The surface covered by the binder is a largely helical face of a Sel1 repeat family protein from Delftia. Helix residues supply most of the contacts and a few loop residues the rest, so that aromatic and aliphatic patches lie beside both acidic and basic side chains. The binder is a nanobody, which meets this face mainly through its three variable loops, CDR1, CDR2 and CDR3. Every structure and every outcome described here was computed; nothing was measured at the bench. Residues are numbered sequentially along each chain.

Target sequence: MNRDKQKKAMRKRYLARINLEAACNAQDSGCLDHAIELYALAAKFGSVEAMVNLGNLYSDSRGKKRNLLAKKLYKDAYKKGCAYGATALGCQYRIEGDLNAARIWFKRALKYGDLWAGDYLVEISPPISSNSFK

Starting nanobody: QVQLVETGGGLVQPGGSLRLSCTASGFRFEYYAMTWYRQAPGKQRELVAVISSSGSRTNYTDSVRGRFTISRDNTKNMVYLQMNSLKPEDTAVYYCNVHPFISWGQGTQVTVSS

This is the structural model for those sequences.
């Protein structure tokens, strides 16, 4: 990669970071529409954290269309190597009651290095008393 | 929308105690693990404690293990950090957060000085 391409890549990472920070600040201030715009911009510049956070803003009881958008954003983050995307997708499937899909995605998150996905797996597994050693 | 409000910080002498609280709203709190982070002046933000979505599993960074206790109340959408035997090295802004999401707001200042 030549020097000009390295400078462009560094600027893109910088823009991803500053827009992610601004999005978090806007969300904390209750400026939801502005936070959505800033997360989308950070995601465009490659912020996988912004993909996950934007998905969270779309997820849950905001409607089926927004839940599909959330799952797509989480999956896109996962495809870019973000274990937290897989964890978030597992949480969304768990909320929707699809525990089989939730387990699949938590296992993927654990494999990609989110060690806390193991605790999510335990919490949605059947209560197997044979392994509790009571 | 996800909202997290940290309270309970303050000024305390070495050896003292504080209890931090985090009020959560705008999401299905009972489905998510919760974390406490802290950031001291001039340092990177570091994980302090984590609690599973049911509250049954916890973990801590080594420097606070045995002194700090994370807990949660899923009926009140609250996360707590009980901080005992406080040291000047614990001085930082403390933040709660939703695993696996990242959102860095105001936090609550903890200052431990003689």
């Amino acid at each position: 990669m030549n020097r000009d391409k390295q400078k462009k890549a560094m600027r893109k990472r910088y823009l991803a970071r500053i827009n992610l920070e601004a999005a978090c600040n806007a969300q904390d201030s209750g400026c939801l529409d502005h936070a959505i715009e800033l997360y989308a911009l950070a995601a465009k510049f490659g912020s996988v954290e912004a993909m996950v956070n934007l998905g969270n803003l779309y997820s849950d009881s905001r409607g089926k269309k927004r839940n599909l958008l959330a799952k797509k954003l989480y999956k896109d983050a996962y495809k870019k190597g973000c274990a937290y995307g897989a964890t978030a997708l597992g949480c969304q499937y768990r909320i929707e009651g699809d525990l089989n899909a939730a387990r699949i995605w938590f296992k993927r998150a654990l494999k990609y290095g989110d060690l806390w996905a193991g605790d999510y797996l335990v919490e949605i597994s059947p209560p197997i008393s044979s392994n509790s050693f009571k | 929308q996800v909202q997290l409000v940290e309270t309970g910080g303050g000024l305390v002498q070495p050896g003292g105690s504080l209890r931090l609280s985090c009020t959560a709203s705008g999401f299905r709190f009972e489905y998510y693990a919760m974390t406490w982070y802290r950031q001291a002046p001039g340092k990177q933000r570091e994980l302090v404690a984590v609690i599973s979505s049911s509250g049954s599993r916890t973990n801590y960074t080594d420097s606070v293990r045995g002194r700090f206790t994370i807990s949660r109340d899923n009926t009140k959408n609250m996360v707590y950090l009980q901080m005992n035997s406080l040291k000047p090295e614990d001085t930082a802004v403390y933040y709660c957060n939703v695993h696996p999401f990242i959102s860095w707001g105001q936090g609550t200042q903890v200052t431990v000085s003689s």

In the starting model, the binder's CDR1 residues Tyr31 and Tyr32 packed against the target's Arg94, Cys91 and Ile95. In CDR2, Ser52, Ser53 and Ser54 hydrogen-bonded to the target's Glu123, while Arg57 formed a salt bridge with Asp119. In CDR3, His99 hydrogen-bonded to Asp114, and Pro100 rested on Tyr84, Thr87 and Ala88. Each design below carried one mutation and was compared with the parent, the best design up to that point.

The first design changed asparagine 59 to serine, at a CDR2 position where the asparagine packed against the target's Trp116. Set beside the parent, it was predicted to match it, and the parent was retained. Ser59 still packed against Trp116, which may be why the shorter side chain cost nothing appreciable.

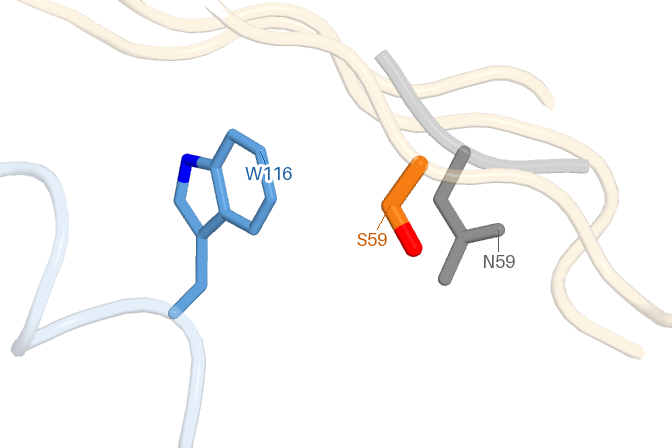
Close-up of asparagine 59 to serine, with the old side chain in gray, the new one in orange and the target's Trp116 in blue. These views use one predicted model apiece and draw its polar contacts as dashes; some don't hold up in repeat predictions, and the text doesn't count them.

The next mutation was serine 103 to threonine, near the end of CDR3, where the serine made only marginal contact with the target's Cys24, Gln27 and Asp28. Scoring suggested unchanged binding to the target, and the parent stayed in place. Thr103 was equally peripheral, lying at the edge of Gln27 and Asn53; a position with so little contact probably had little to lose or gain.

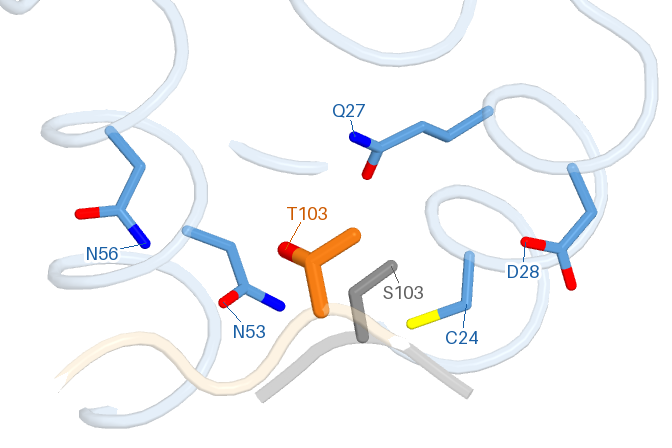
Close-up of serine 103 to threonine, with the target's Cys24, Gln27, Asp28, Asn53 and Asn56.

Threonine 58 to glutamate followed, in CDR2. The threonine had grazed the target's Trp116 without settling against it. According to the model, the mutation likely had no effect on binding, and it was not carried forward. Glu58 made no lasting contact with the target, so its new charge probably found no partner there.

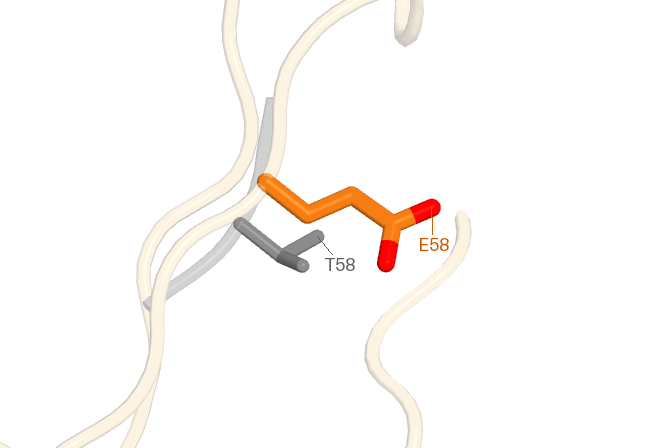
Close-up of threonine 58 to glutamate, where no target residue lies close enough to be drawn.

Phenylalanine 101 to arginine altered the middle of CDR3, where the phenylalanine packed against the target's Val52, Asn56 and Tyr74. With this mutation in place, the parent was predicted to be outperformed as a binder of the target, and the design became the new parent. Arg101 kept the contact with Asn56 and formed a salt bridge with Asp60. That pairing of opposite charges probably outweighed the lost aromatic packing, even though the backbone hydrogen bond from the binder's Ile102 to Asn53 also disappeared.

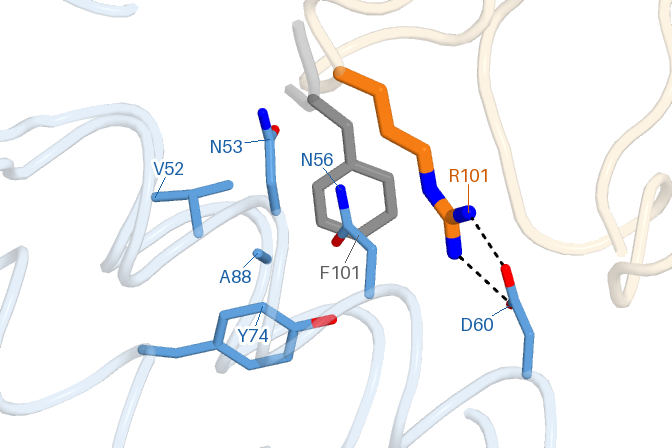
Close-up of phenylalanine 101 to arginine, with the target's Val52, Asn53, Asn56, Asp60, Tyr74 and Ala88.

In CDR1, alanine 33 was changed to isoleucine. The alanine packed against the target's Tyr120 and hydrogen-bonded to it through its backbone. Measured against the parent, this design was predicted to outperform it, and it was adopted in turn. Ile33 preserved both contacts and added packing on Trp116, so the benefit plausibly came from a larger nonpolar side chain covering more of an aromatic patch.

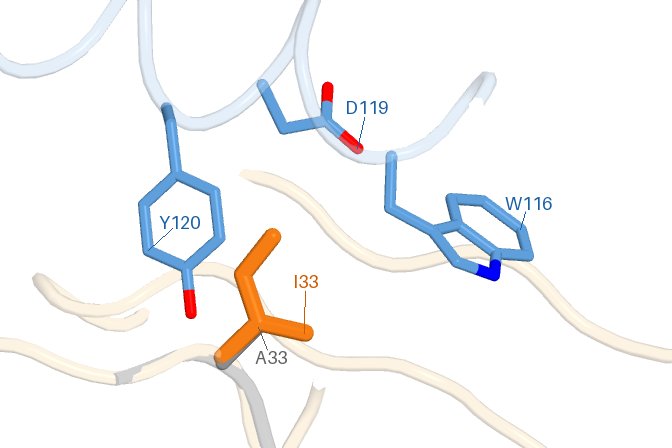
Close-up of alanine 33 to isoleucine, with the target's Trp116, Asp119 and Tyr120.

The same position was then changed from isoleucine 33 to phenylalanine, replacing a side chain that packed against Trp116 and Tyr120 of the target. Scoring suggested much poorer binding, and Ile33 was kept. Phe33 retained the backbone hydrogen bond to Tyr120 but packed against Asp119 and Glu123 instead of Trp116. The binder's Tyr31 and Ser56 also lost hydrogen bonds to Arg94 and Glu123. The aromatic ring was probably too bulky for this site.

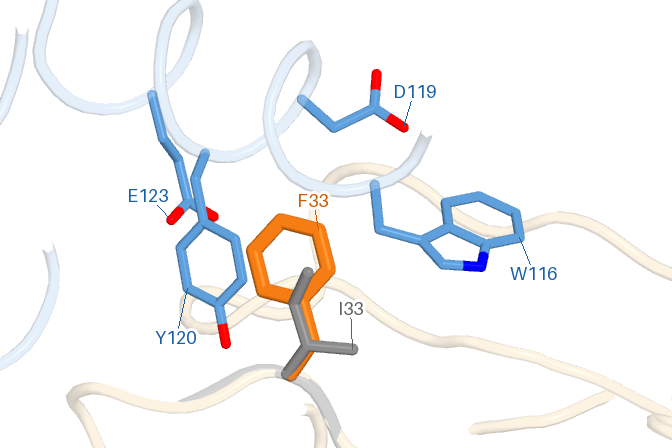
Close-up of isoleucine 33 to phenylalanine, with the target's Trp116, Asp119, Tyr120 and Glu123.

Serine 53 to threonine was a small change in CDR2, at a residue hydrogen-bonded to both Arg94 and Glu123 of the target. On the model's evidence it likely had no effect on binding, and the parent was left unchanged. Thr53 kept both hydrogen bonds and packed against Tyr120 as well. The retained hydroxyl group probably explains the similar result, although the extra packing brought no predicted advantage.

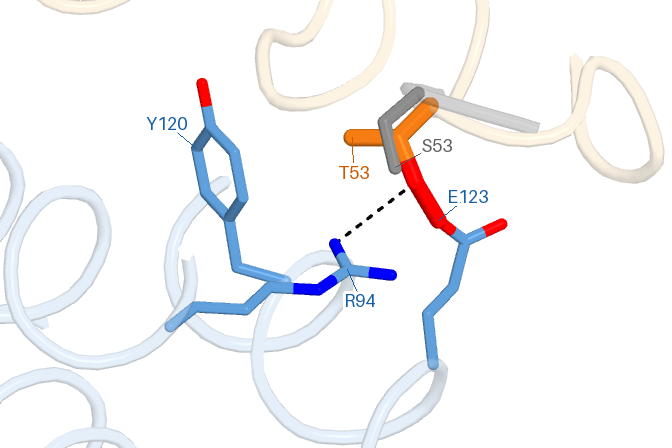
Close-up of serine 53 to threonine, with the target's Arg94, Tyr120 and Glu123.

Arginine 101 to histidine returned to the centre of CDR3, where the arginine packed against the target's Asn56 and held a salt bridge with Asp60. Had this mutation been taken up, the parent would, by prediction, have remained the better binder of the target; it was therefore kept. His101 packed against Asn56 and hydrogen-bonded to it, but no longer reached Asp60 with a salt bridge. Loss of that charge pairing is the likeliest reason.

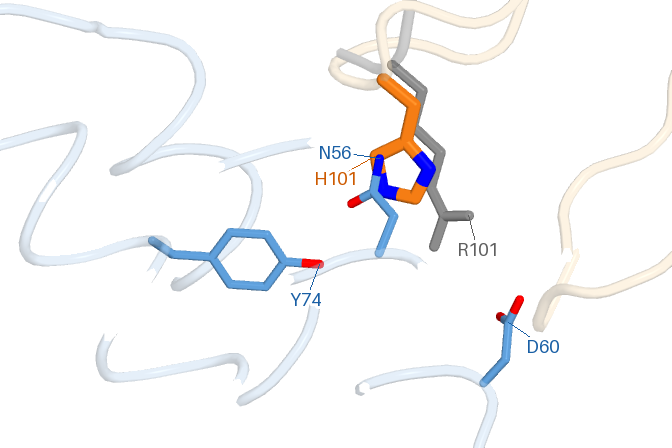
Close-up of arginine 101 to histidine, with the target's Asn56, Asp60 and Tyr74.

Isoleucine 33 to tyrosine tested another side chain in CDR1, again in place of the isoleucine that packed against Trp116 and Tyr120 of the target. Relative to the parent, this design was predicted to fall far short, and it was set aside. The model did not settle on a dependable binding arrangement, so the contacts cannot explain the result. Excess bulk, as with phenylalanine, remains a possibility.

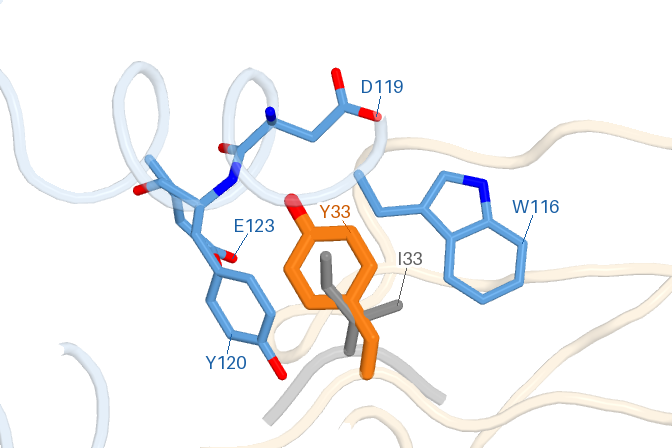
Close-up of isoleucine 33 to tyrosine, with the target's Trp116, Asp119, Tyr120 and Glu123.

Proline 100 to tyrosine changed a CDR3 residue that packed against the target's Tyr84, Thr87 and Ala88. Scoring suggested poorer binding to the target, and the proline was retained. Tyr100 kept all three contacts and added Val52, yet the neighbouring His99 of the binder lost its packing on Tyr84 and Asp114 and its backbone hydrogen bond to Tyr120. The larger side chain probably gained its contact at its neighbour's expense.

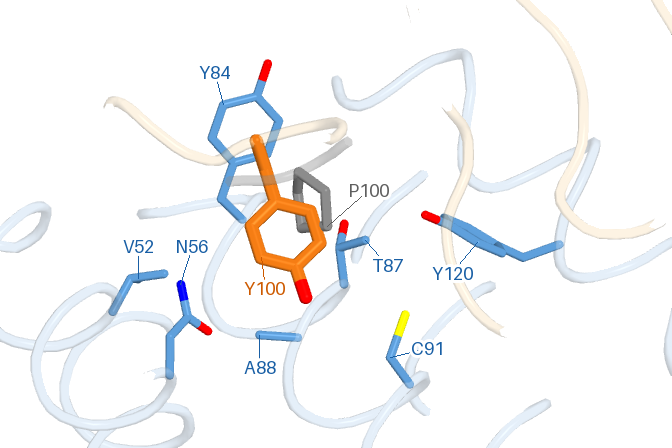
Close-up of proline 100 to tyrosine, with the target's Val52, Asn56, Tyr84, Thr87, Ala88, Cys91 and Tyr120.

Isoleucine 33 to arginine placed a positive charge in CDR1, where the isoleucine packed against Trp116 and Tyr120 of the target. The model indicated that the mutation likely diminished binding, and by a wide margin; the parent was kept. Arg33 maintained the packing and the backbone hydrogen bond to Tyr120, but formed no salt bridge. A charge left unpaired beside aromatic residues is a plausible cause.

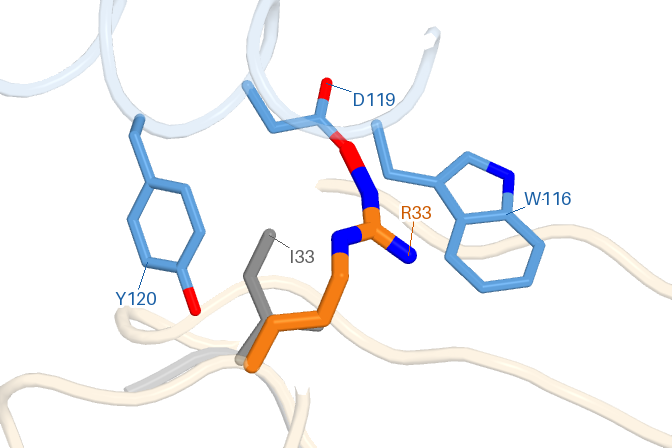
Close-up of isoleucine 33 to arginine, with the target's Trp116, Asp119 and Tyr120.

Histidine 99 to asparagine affected a densely connected CDR3 residue. The histidine packed against the target's Tyr84, Asp114 and Trp116, hydrogen-bonded to Asp114, and made a backbone hydrogen bond to Tyr120. With asparagine there, the parent was predicted to be by far the better binder of the target, and it stayed in place. Asn99 kept only the packing on Trp116 and the backbone hydrogen bond. The smaller, non-aromatic side chain probably could not replace the lost contacts with Tyr84 and Asp114.

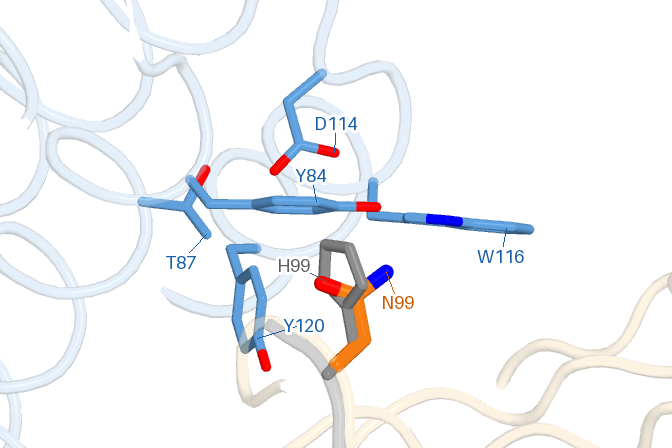
Close-up of histidine 99 to asparagine, with the target's Tyr84, Thr87, Asp114, Trp116 and Tyr120.

Serine 52 to arginine introduced a long, charged side chain in CDR2, where the serine packed against the target's Glu123 and hydrogen-bonded to it. Beside the parent, this design was predicted to perform far worse, and it was not adopted. Arg52 formed a salt bridge with Asp119 and packed against Val122 and Glu123. The binder's Arg57, however, lost its own salt bridge with Asp119, and Ser54 and Ser56 lost hydrogen bonds to Glu123. The new charge thus seems to have displaced existing interactions rather than added to them.

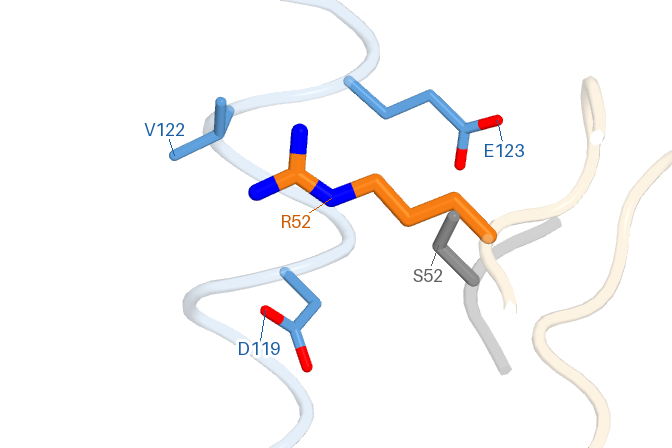
Close-up of serine 52 to arginine, with the target's Asp119, Val122 and Glu123.

Tyrosine 31 to histidine changed a CDR1 residue that packed against the target's Arg94 and Ile95 and hydrogen-bonded to Arg94 through its backbone. Scoring suggested much poorer binding to the target, and the tyrosine was kept. His31 retained the backbone hydrogen bond but neither packing contact, which suggests that the larger aromatic side chain of tyrosine mattered here.

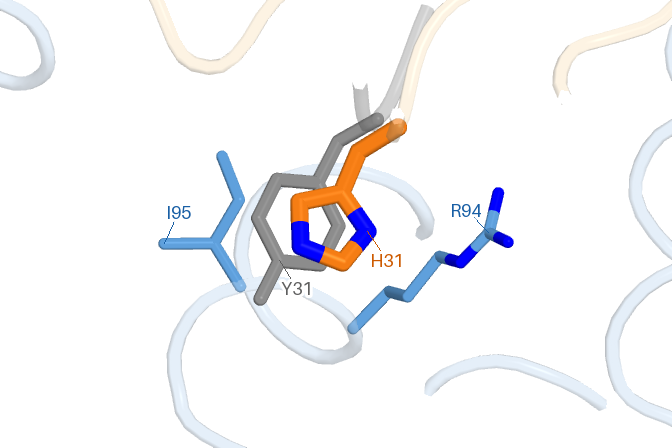
Close-up of tyrosine 31 to histidine, with the target's Arg94 and Ile95.

Serine 53 to glycine removed the side chain that hydrogen-bonded to the target's Arg94 and Glu123 from CDR2. From the model, the mutation likely diminished binding, and the parent was retained. Gly53 had only a marginal contact with Glu123, and the binder's Arg28 lost its packing on Arg62 and Ile95. The missing hydroxyl group is the probable cause, since threonine, which has one, had matched serine.

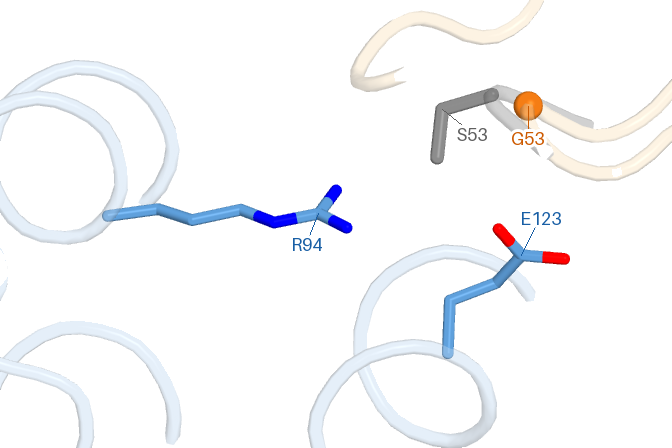
Close-up of serine 53 to glycine, with the target's Arg94 and Glu123.

Isoleucine 102 to phenylalanine altered CDR3 beside Arg101, where the isoleucine packed against the target's Glu49. With phenylalanine installed, the parent was predicted to be outperformed as a binder of the target, and the mutation was carried forward. Phe102 still packed against Glu49 and also reached Val52 and Tyr84. Its larger aromatic surface probably accounts for the gain.

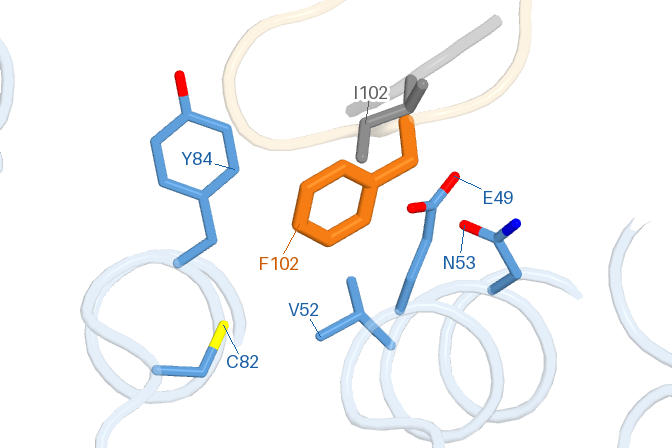
Close-up of isoleucine 102 to phenylalanine, with the target's Glu49, Val52, Asn53, Cys82 and Tyr84.

This last design was the best overall, and was predicted to be a far better binder than the starting nanobody. It differed from it by three mutations: alanine 33 to isoleucine, phenylalanine 101 to arginine and isoleucine 102 to phenylalanine.

Final nanobody: QVQLVETGGGLVQPGGSLRLSCTASGFRFEYYIMTWYRQAPGKQRELVAVISSSGSRTNYTDSVRGRFTISRDNTKNMVYLQMNSLKPEDTAVYYCNVHPRFSWGQGTQVTVSS

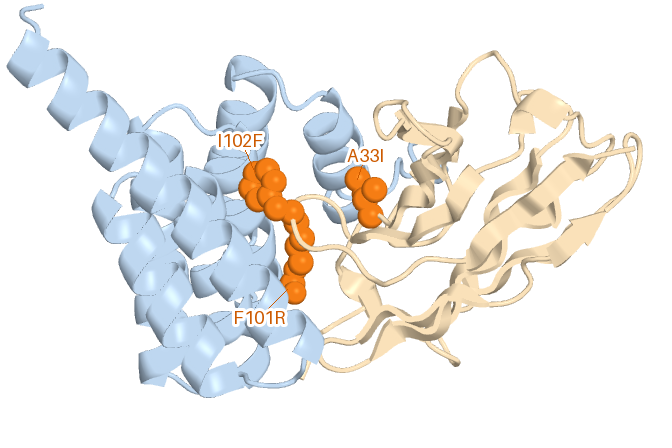
The whole final complex, with the target in pale blue, the binder in pale orange and the side chains that differ from the starting design shown as orange spheres.

Taken together, the predictions favored a binder whose side chains were matched closely to each part of this surface. At position 33, facing Trp116 and Tyr120 of the target, they favored a mid-sized aliphatic residue: isoleucine surpassed alanine, whereas phenylalanine, tyrosine and arginine were all much worse. At position 101, arginine was preferred to both phenylalanine and histidine, probably because it could pair with Asp60. At position 102, phenylalanine was preferred to isoleucine, in keeping with its broader packing on Val52 and Tyr84.

Several original residues were best left alone. Tyr31 appeared to be needed for packing on Arg94 and Ile95, and His99 for its contacts with Tyr84 and Asp114. Pro100 was preferred to a bulkier tyrosine. In CDR2, position 53 called for a small side chain with a hydroxyl group, serine or threonine but not glycine, and Ser52 was favored over arginine, which disturbed the neighbouring contacts with Asp119 and Glu123. Positions 58, 59 and 103 tolerated the single change tried at each and offered no predicted gain. The main things to avoid were therefore excess bulk or unpaired charge at position 33, loss of the contacts made by Tyr31 and His99, and new contacts won by breaking established ones nearby.